Student: The target is the YcgL domain-containing protein XOO0428 from Xanthomonas oryzae pv. oryzae.

Target sequence: MHAYVYKSQRKQDTFVYLATRDDFSGLPAEVQAQLAPFSFVLEVALTPERRLAQADVATVREALGKHGFYLQLPKTRVLAGECDYD

Starting minibinder sequence: MSAMEKFLLKLVKPLVKKSEIDKILKEIDKAGEELLETGSVRIFLRGMRRIGRKYPGVKVMLKYLEKELAKGKLTAADITIKMRRVLEEIKKQ

Folding the sequences together gives this model.
């Protein structure tokens, strides 16, 4: 499975993974209005063994299969050791 | 294209062979994958500097883009985005 990674130019540190290159149709219109425009970053192979710094690959793979996208939002707040236990 | 990207395009176009662009892009994407895996800007920049030692056009672009990164005006992902735009434009011309 491959994902196509895009960066929002409107919101800092906000990324969208797509199952199909340039196909944002799965993203709700309200979300697209807040985040567009998007810039293509890279294509990445999402093998089950791949590690992602800010996401669980299994969660990303499931979202791509179900909805055609996965939305990665920036960290909201990080206190010493608290937020990383999600 | 942004003004920065137009500046970079003119500067590096004579340094970049069209036949090498796809290879360069594959190497840039590999550095981007390391950024996704590790979350480390330092590791990403080390990979990018390694590419720049092989390809003068990348070295020159990285010089200017690292300055903007240090000022907080763009992120590491923006470096990948901007380099791709410049290289794709050269390939098209």
């Amino acid at each position: 499975m491959h994902a196509y990674v895009y960066k929002s130019q409107r919101k800092q540190d906000t990324f969208v993974y797509l199952a199909t290159r340039d196909d944002f149709s799965g993203l709700p219109a309200e979300v697209q209005a807040q985040l567009a425009p998007f810039s293509f970053v890279l294509e990445v192979a999402l093998t089950p063994e791949r590690r992602l710094a800010q996401a669980d690959v299994a969660t990303v793979r499931e979202a791509l299969g179900k909805h055609g996208f996965y939305l990665q939002l920036p960290k909201t707040r990080v206190l010493a050791g608290e937020c990383d236990y999600d | 294209m942004s003004a920065m990207e137009k500046f970079l395009l003119k500067l590096v176009k004579p340094l970049v062979k069209k036949s090498e662009i796809d290879k360069i892009l594959k190497e840039i994407d590999k550095a981007g994958e390391e950024l996704l895996e590790t979350g480390s800007v330092r590791i990403f920049l080390r990979g990018m500097r390694r590419i720049g030692r092989k390809y003068p056009g990348v070295k020159v672009m990285l010089k200017y883009l690292e300055k903007e990164l240090a000022k907080g005006k763009l992120t590491a992902a923006d470096i990948t985005i901007k380099m791709r735009r410049v290289l794709e434009e050269i390939k098209k011309q």

Every structure and binding effect discussed here is computed, not measured.

The first trial combines Glu27Asp, Lys59Ala and Lys92Ser in the binder. What happens?

Tutor: The combination is predicted to be beneficial and becomes the reference, the best design so far. These positions, in helices 2, 4 and 5, have no consistent contact with the target before or after. Contacts therefore don't explain the gain, and no single mutation can take the credit.

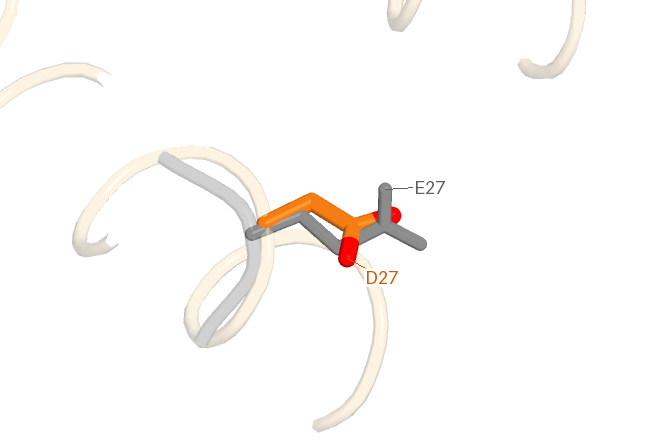
Binder mutation Glu27Asp, with the old side chain in gray and the new in orange; target residues, blue in these close-ups, are too distant to appear here. Only one of the repeated predictions is pictured each time, with dashes for its possible hydrogen bonds; the text follows the consensus of the predictions, so the two can differ.

Student: What about Glu33Lys, in helix 2?

Tutor: Predicted binding is much weaker. Glu33 forms a salt bridge with the target's Arg50, which lysine cannot do. That loss may contribute, but the variant cannot be placed reliably on the target, so the cause is uncertain.

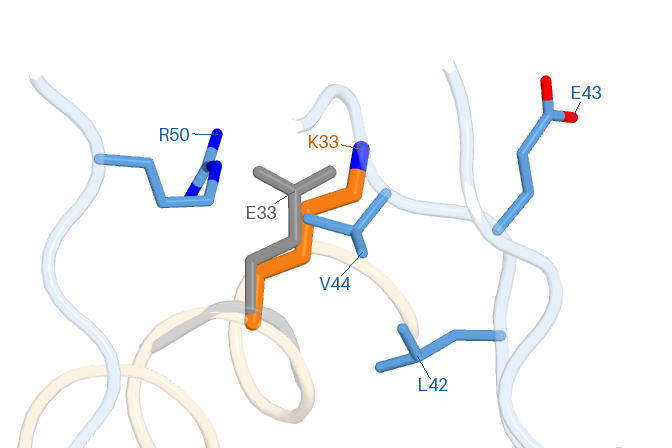
Glu33Lys, with target residues Leu42, Glu43, Val44 and Arg50.

Student: And Leu36Glu, Asp78Tyr and Ile81Met together?

Tutor: They rank far lower, with no dependable model of the complex. In the reference, Leu36 in helix 2 rests against the target's Leu42 and Val44, a greasy patch where a charge should be unwelcome. In helix 5, Asp78 pairs with the target's Lys7 and hydrogen-bonds to its Gln9, while Ile81 lies against its Lys7, Ser39 and Val41. Any of these mutations could be responsible.

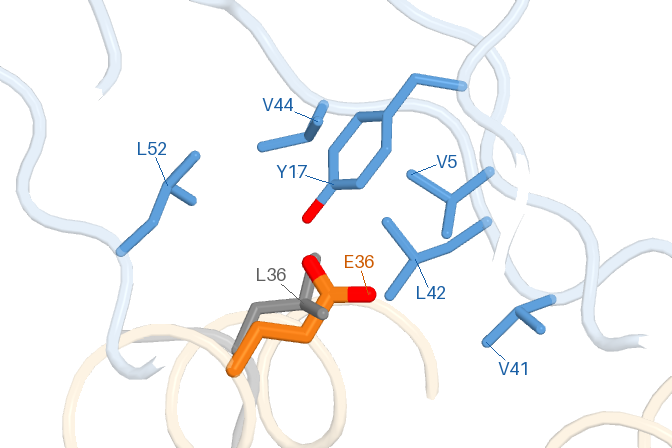
Leu36Glu, laid onto the reference pose, with target residues including Val41, Leu42 and Val44.

Student: How does Glu33Arg fare?

Tutor: It is predicted to be neutral, so the reference keeps Glu33. The salt bridge to target Arg50 goes, but arginine lies along the target's Leu42 and Val44 and hydrogen-bonds to the backbone of its Glu43. Binder Leu36 also trades target Leu42 for Leu52. The new contacts may offset the loss, and positive charge alone evidently cannot explain the lysine result.

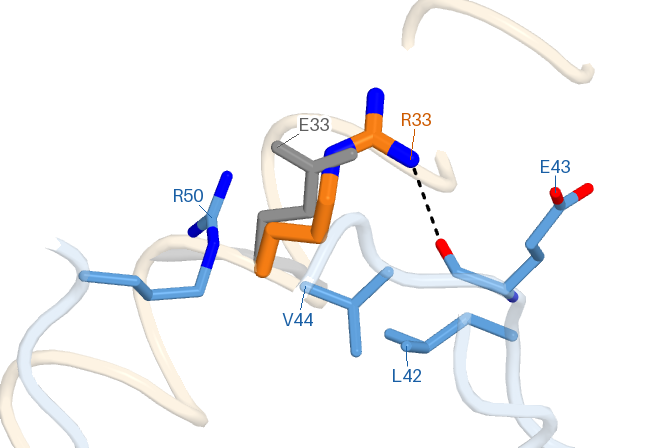
Glu33Arg, with target residues Leu42, Glu43, Val44 and Arg50.

Student: What does Thr75Tyr do?

Tutor: Predicted affinity decreases. Thr75 sits in a binder loop against the target's Lys7. A bulky aromatic ring may fit poorly there, though the variant's position on the target is too uncertain to confirm that.

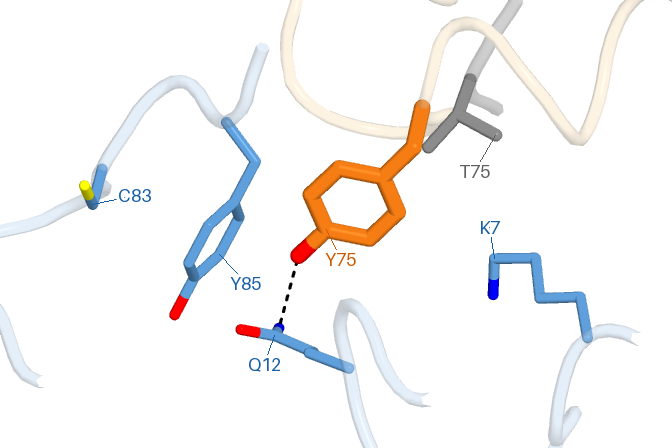
Thr75Tyr, with target residues Lys7, Gln12, Cys83 and Tyr85.

Student: And Thr80Ile, in helix 5?

Tutor: Predicted binding is much stronger, and this becomes the reference. Threonine only grazes the target's Val41, whereas isoleucine sits snugly against it. Both side chains branch at the beta carbon, but isoleucine replaces the hydroxyl with a larger hydrocarbon group, which probably covers this nonpolar strand residue better.

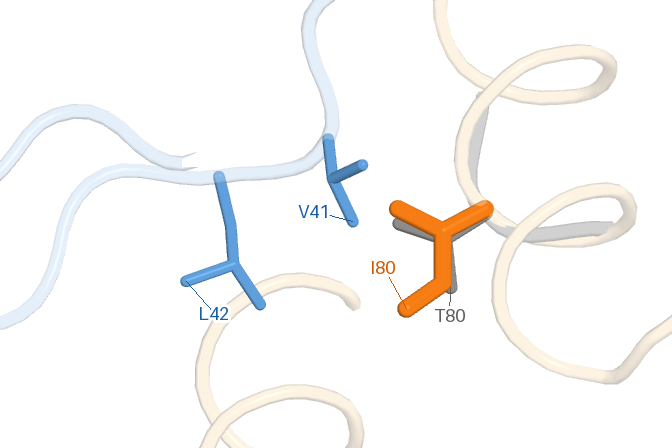
Thr80Ile, with target residues Val41 and Leu42.

Student: What comes of Lys23Arg?

Tutor: It is predicted to be harmless, but offers no clear gain and is not kept. This helix 2 position retains its positive charge, and neither side chain makes lasting contact with the target.

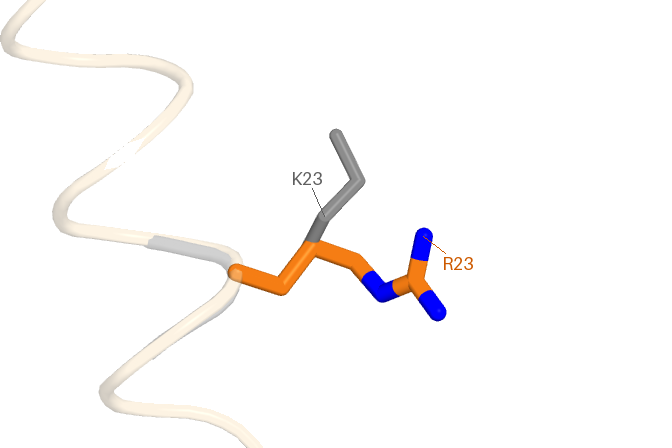
Lys23Arg, with no target residue near enough to draw.

Student: How about Ile81Leu?

Tutor: It is predicted to be strongly deleterious, and no trustworthy bound arrangement emerges. Ile81 nestles against the target's Lys7, Ser39 and Val41. Leucine has the same size and similar hydrophobicity but branches farther from the backbone, which suggests that shape matters at this spot.

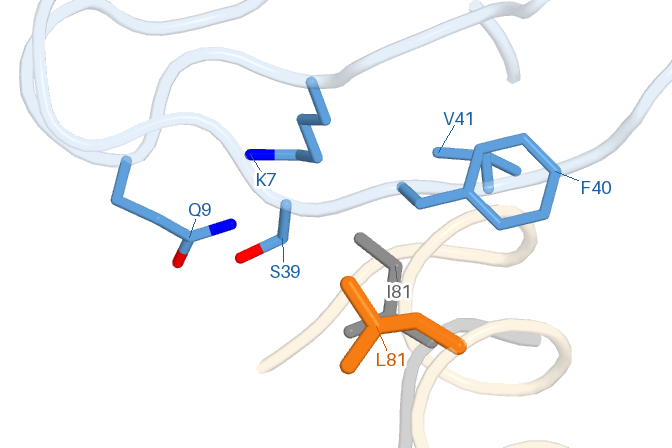
Ile81Leu, with target residues including Lys7, Ser39 and Val41.

Student: What if Leu36Phe, Thr75Asp and Glu88Lys come together?

Tutor: Predicted affinity is about unchanged, so the reference stands. Phe36 keeps the backbone hydrogen bond to target Ala53 and the contact with Leu42, and it reaches the target's Val5, Phe15 and Val41 while giving up Val44. Binder Ala77 also gains contact with target Val41.

Where Thr75 only brushes the target's Lys7 and Asp13, Asp75 forms a salt bridge with the lysine but sits near the like charge of the aspartate. Position 88, in helix 5, stays out of contact. Gains and costs may cancel, but this trial cannot separate them.

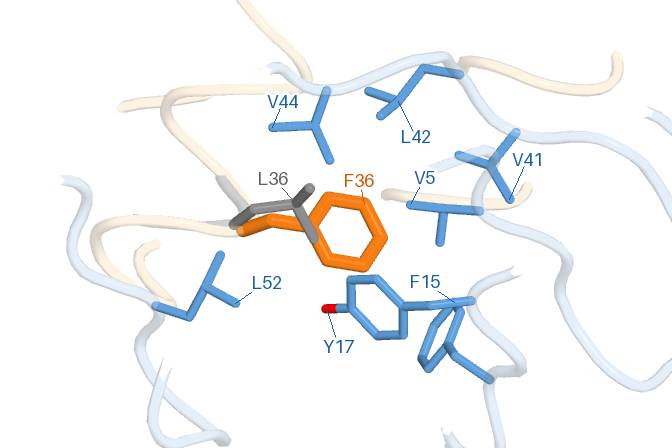
Leu36Phe, with target residues including Val5, Phe15, Val41, Leu42 and Val44.

Student: And Glu33Asp with Leu36Val and Glu37Leu?

Tutor: That set is predicted to be very harmful, and the binder's placement becomes unreliable. In the reference, Glu33 and Glu37 both form salt bridges with the target's Arg50, and Leu36 covers its Leu42 and Val44. Aspartate has less reach, valine fills less space and leucine has no charge, so each could weaken the grip of helix 2.

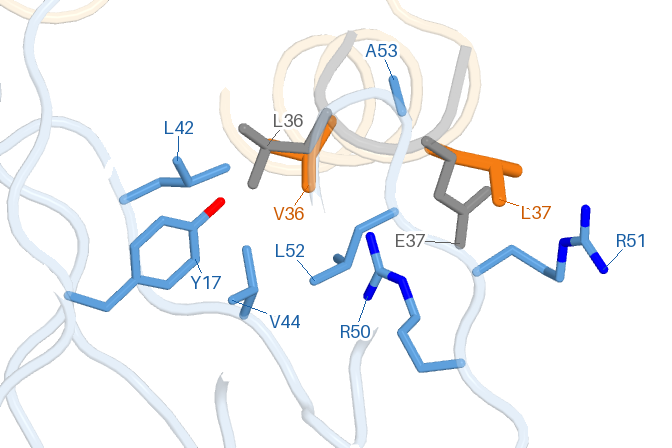
Leu36Val and Glu37Leu, with target residues including Leu42, Val44, Arg50 and Ala53.

Student: What does Asp78Ala do?

Tutor: Predicted affinity decreases sharply. Asp78 leans on the target's Lys7 and forms a salt bridge with it, while alanine, short and uncharged, makes no persistent contact. As this mutation comes alone, it is good evidence that the pairing matters in the model.

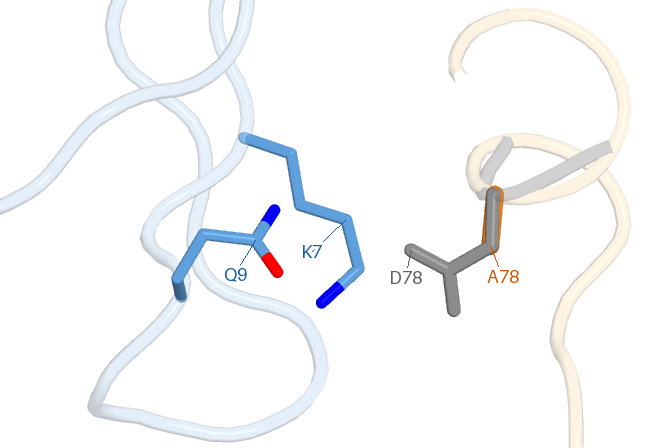
Asp78Ala, with target residues Lys7 and Gln9.

Student: How does Arg84Asn compare?

Tutor: It ranks far lower. From helix 5, Arg84 lies against the target's Phe40 and hydrogen-bonds to the backbone of its Val41. Asparagine merely skims Val41, and is probably too short to provide either interaction.

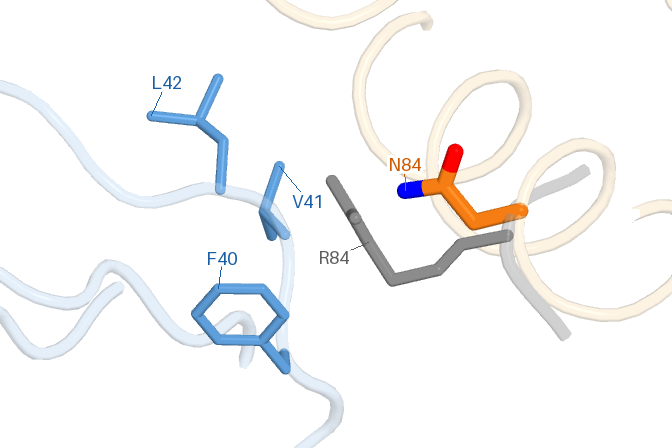
Arg84Asn, with target residues Phe40, Val41 and Leu42.

Student: And Ile81Ser?

Tutor: Predicted binding is far weaker. Serine hydrogen-bonds to the backbone of target Phe40, and binder Ala77 picks up target Val41. But isoleucine's packing against the target's Lys7, Ser39 and Val41 disappears, as does the hydrogen bond from binder Arg85 to target Ser39. Taken with the leucine result, this suggests the site needs both nonpolar bulk and a particular shape.

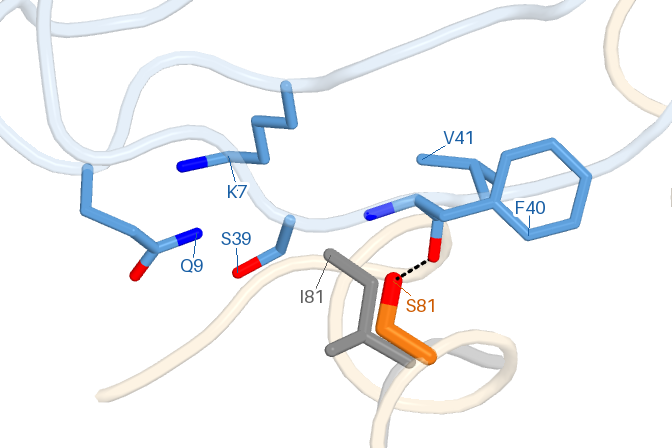
Ile81Ser, with target residues including Lys7, Ser39, Phe40 and Val41.

Student: What about Thr75Ser, Asp78Glu and Arg84Ile together?

Tutor: They are predicted to be highly deleterious, leaving no credible bound model. Serine trims a residue that only lightly meets the target's Lys7 and Asp13. Glutamate keeps the charge that pairs with Lys7 but lengthens the side chain. Isoleucine cannot supply arginine's hydrogen bond to the backbone of target Val41. The individual effects can't be told apart.

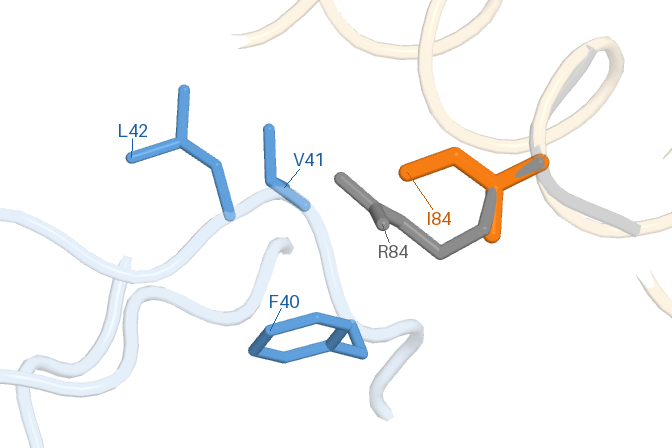
Arg84Ile, laid onto the reference pose, with target residues Phe40, Val41 and Leu42.

Student: What happens with Gly32Ala, in helix 2?

Tutor: It is predicted to be harmful. Glycine hardly meets the target's Leu42, and alanine's methyl group presses against it. However, binder Leu36 loses that same Leu42 and touches target Leu52 instead. The methyl may nudge the helix from its preferred seat, although Leu36 shifts similarly in the neutral Glu33Arg, so that shift is not a full explanation.

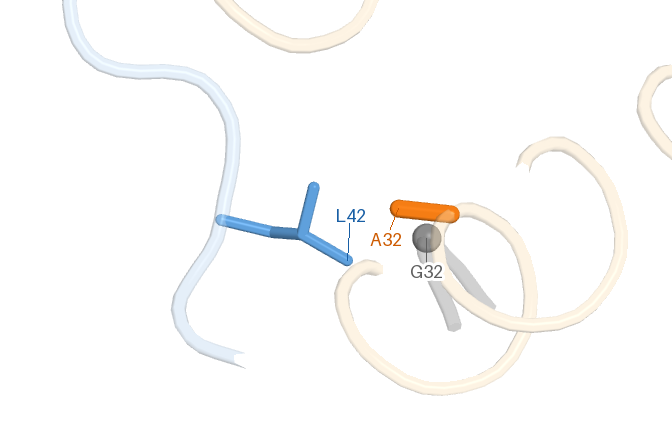
Gly32Ala, with target residue Leu42.

Student: And Arg84Gln?

Tutor: Predicted affinity decreases greatly. Glutamine preserves the hydrogen bond to the backbone of target Val41 but loses the contact with target Phe40. The hydrogen bond alone thus seems insufficient. Arginine's long, flat-ended, positively charged side chain probably suits the aromatic neighbor in a way that neither glutamine nor asparagine can.

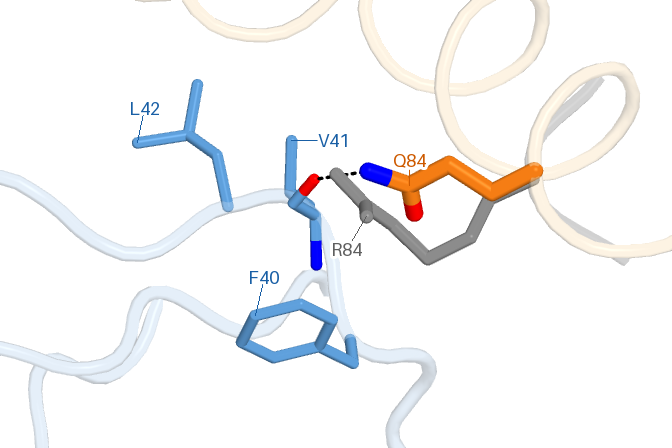
Arg84Gln, with target residues Phe40, Val41 and Leu42.

Student: What does Tyr64Ala do?

Tutor: It is predicted to be helpful and becomes the reference. Neither tyrosine nor alanine at this helix 4 position engages the target consistently, so the contacts offer no explanation. Alanine favors helices, but an effect on the binder's own fold is only a guess.

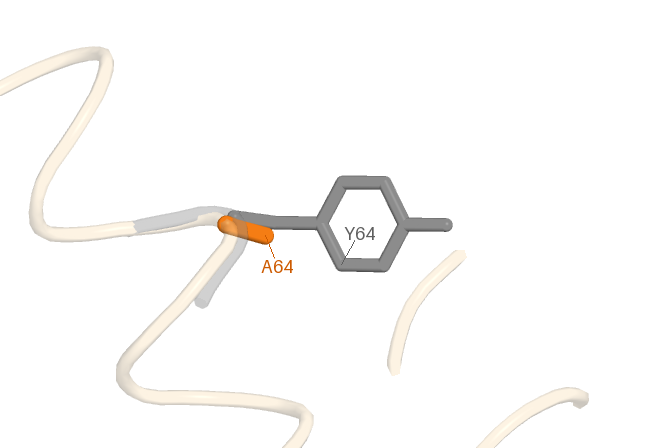
Tyr64Ala, with no target residue near enough to draw.

Student: Which design ranks highest overall?

Tutor: The one carrying Glu27Asp, Lys59Ala, Tyr64Ala, Thr80Ile and Lys92Ser. It ranks far higher than the starting design, and its interface is predicted with confidence.

Final sequence: MSAMEKFLLKLVKPLVKKSEIDKILKDIDKAGEELLETGSVRIFLRGMRRIGRKYPGVAVMLKALEKELAKGKLTAADIIIKMRRVLEEIKSQ

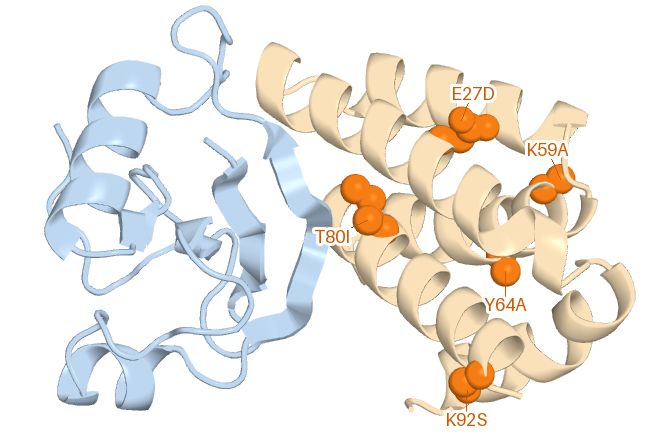
The final complex, with the target in pale blue, the binder in pale orange and side chains that differ from the start as orange spheres.

Student: So what does this target want from a binder?

Tutor: The predictions favor nonpolar side chains fitted to its strands, flanked by charged partners. On binder helix 5, that means isoleucines at 80 and 81 against target Val41, Asp78 paired with target Lys7, and Arg84 meeting both target Phe40 and the Val41 backbone. Binder Ala77 and Arg85 also contact target Phe15 and Ser39, respectively, though neither is tested by mutation.

On binder helix 2, the favored design has Leu36 against target Val44 and its backbone bonded to target Ala53, with Glu33 and Glu37 facing target Arg50. There is some latitude here: arginine is tolerated at 33, and so is phenylalanine at 36 in the one combination tried.

The predictions argue against leucine or serine at binder position 81, shorter neutral residues at 84, alanine at 78 or 32, lysine at 33 and tyrosine at 75. They also warn against chasing a new contact at the expense of existing packing.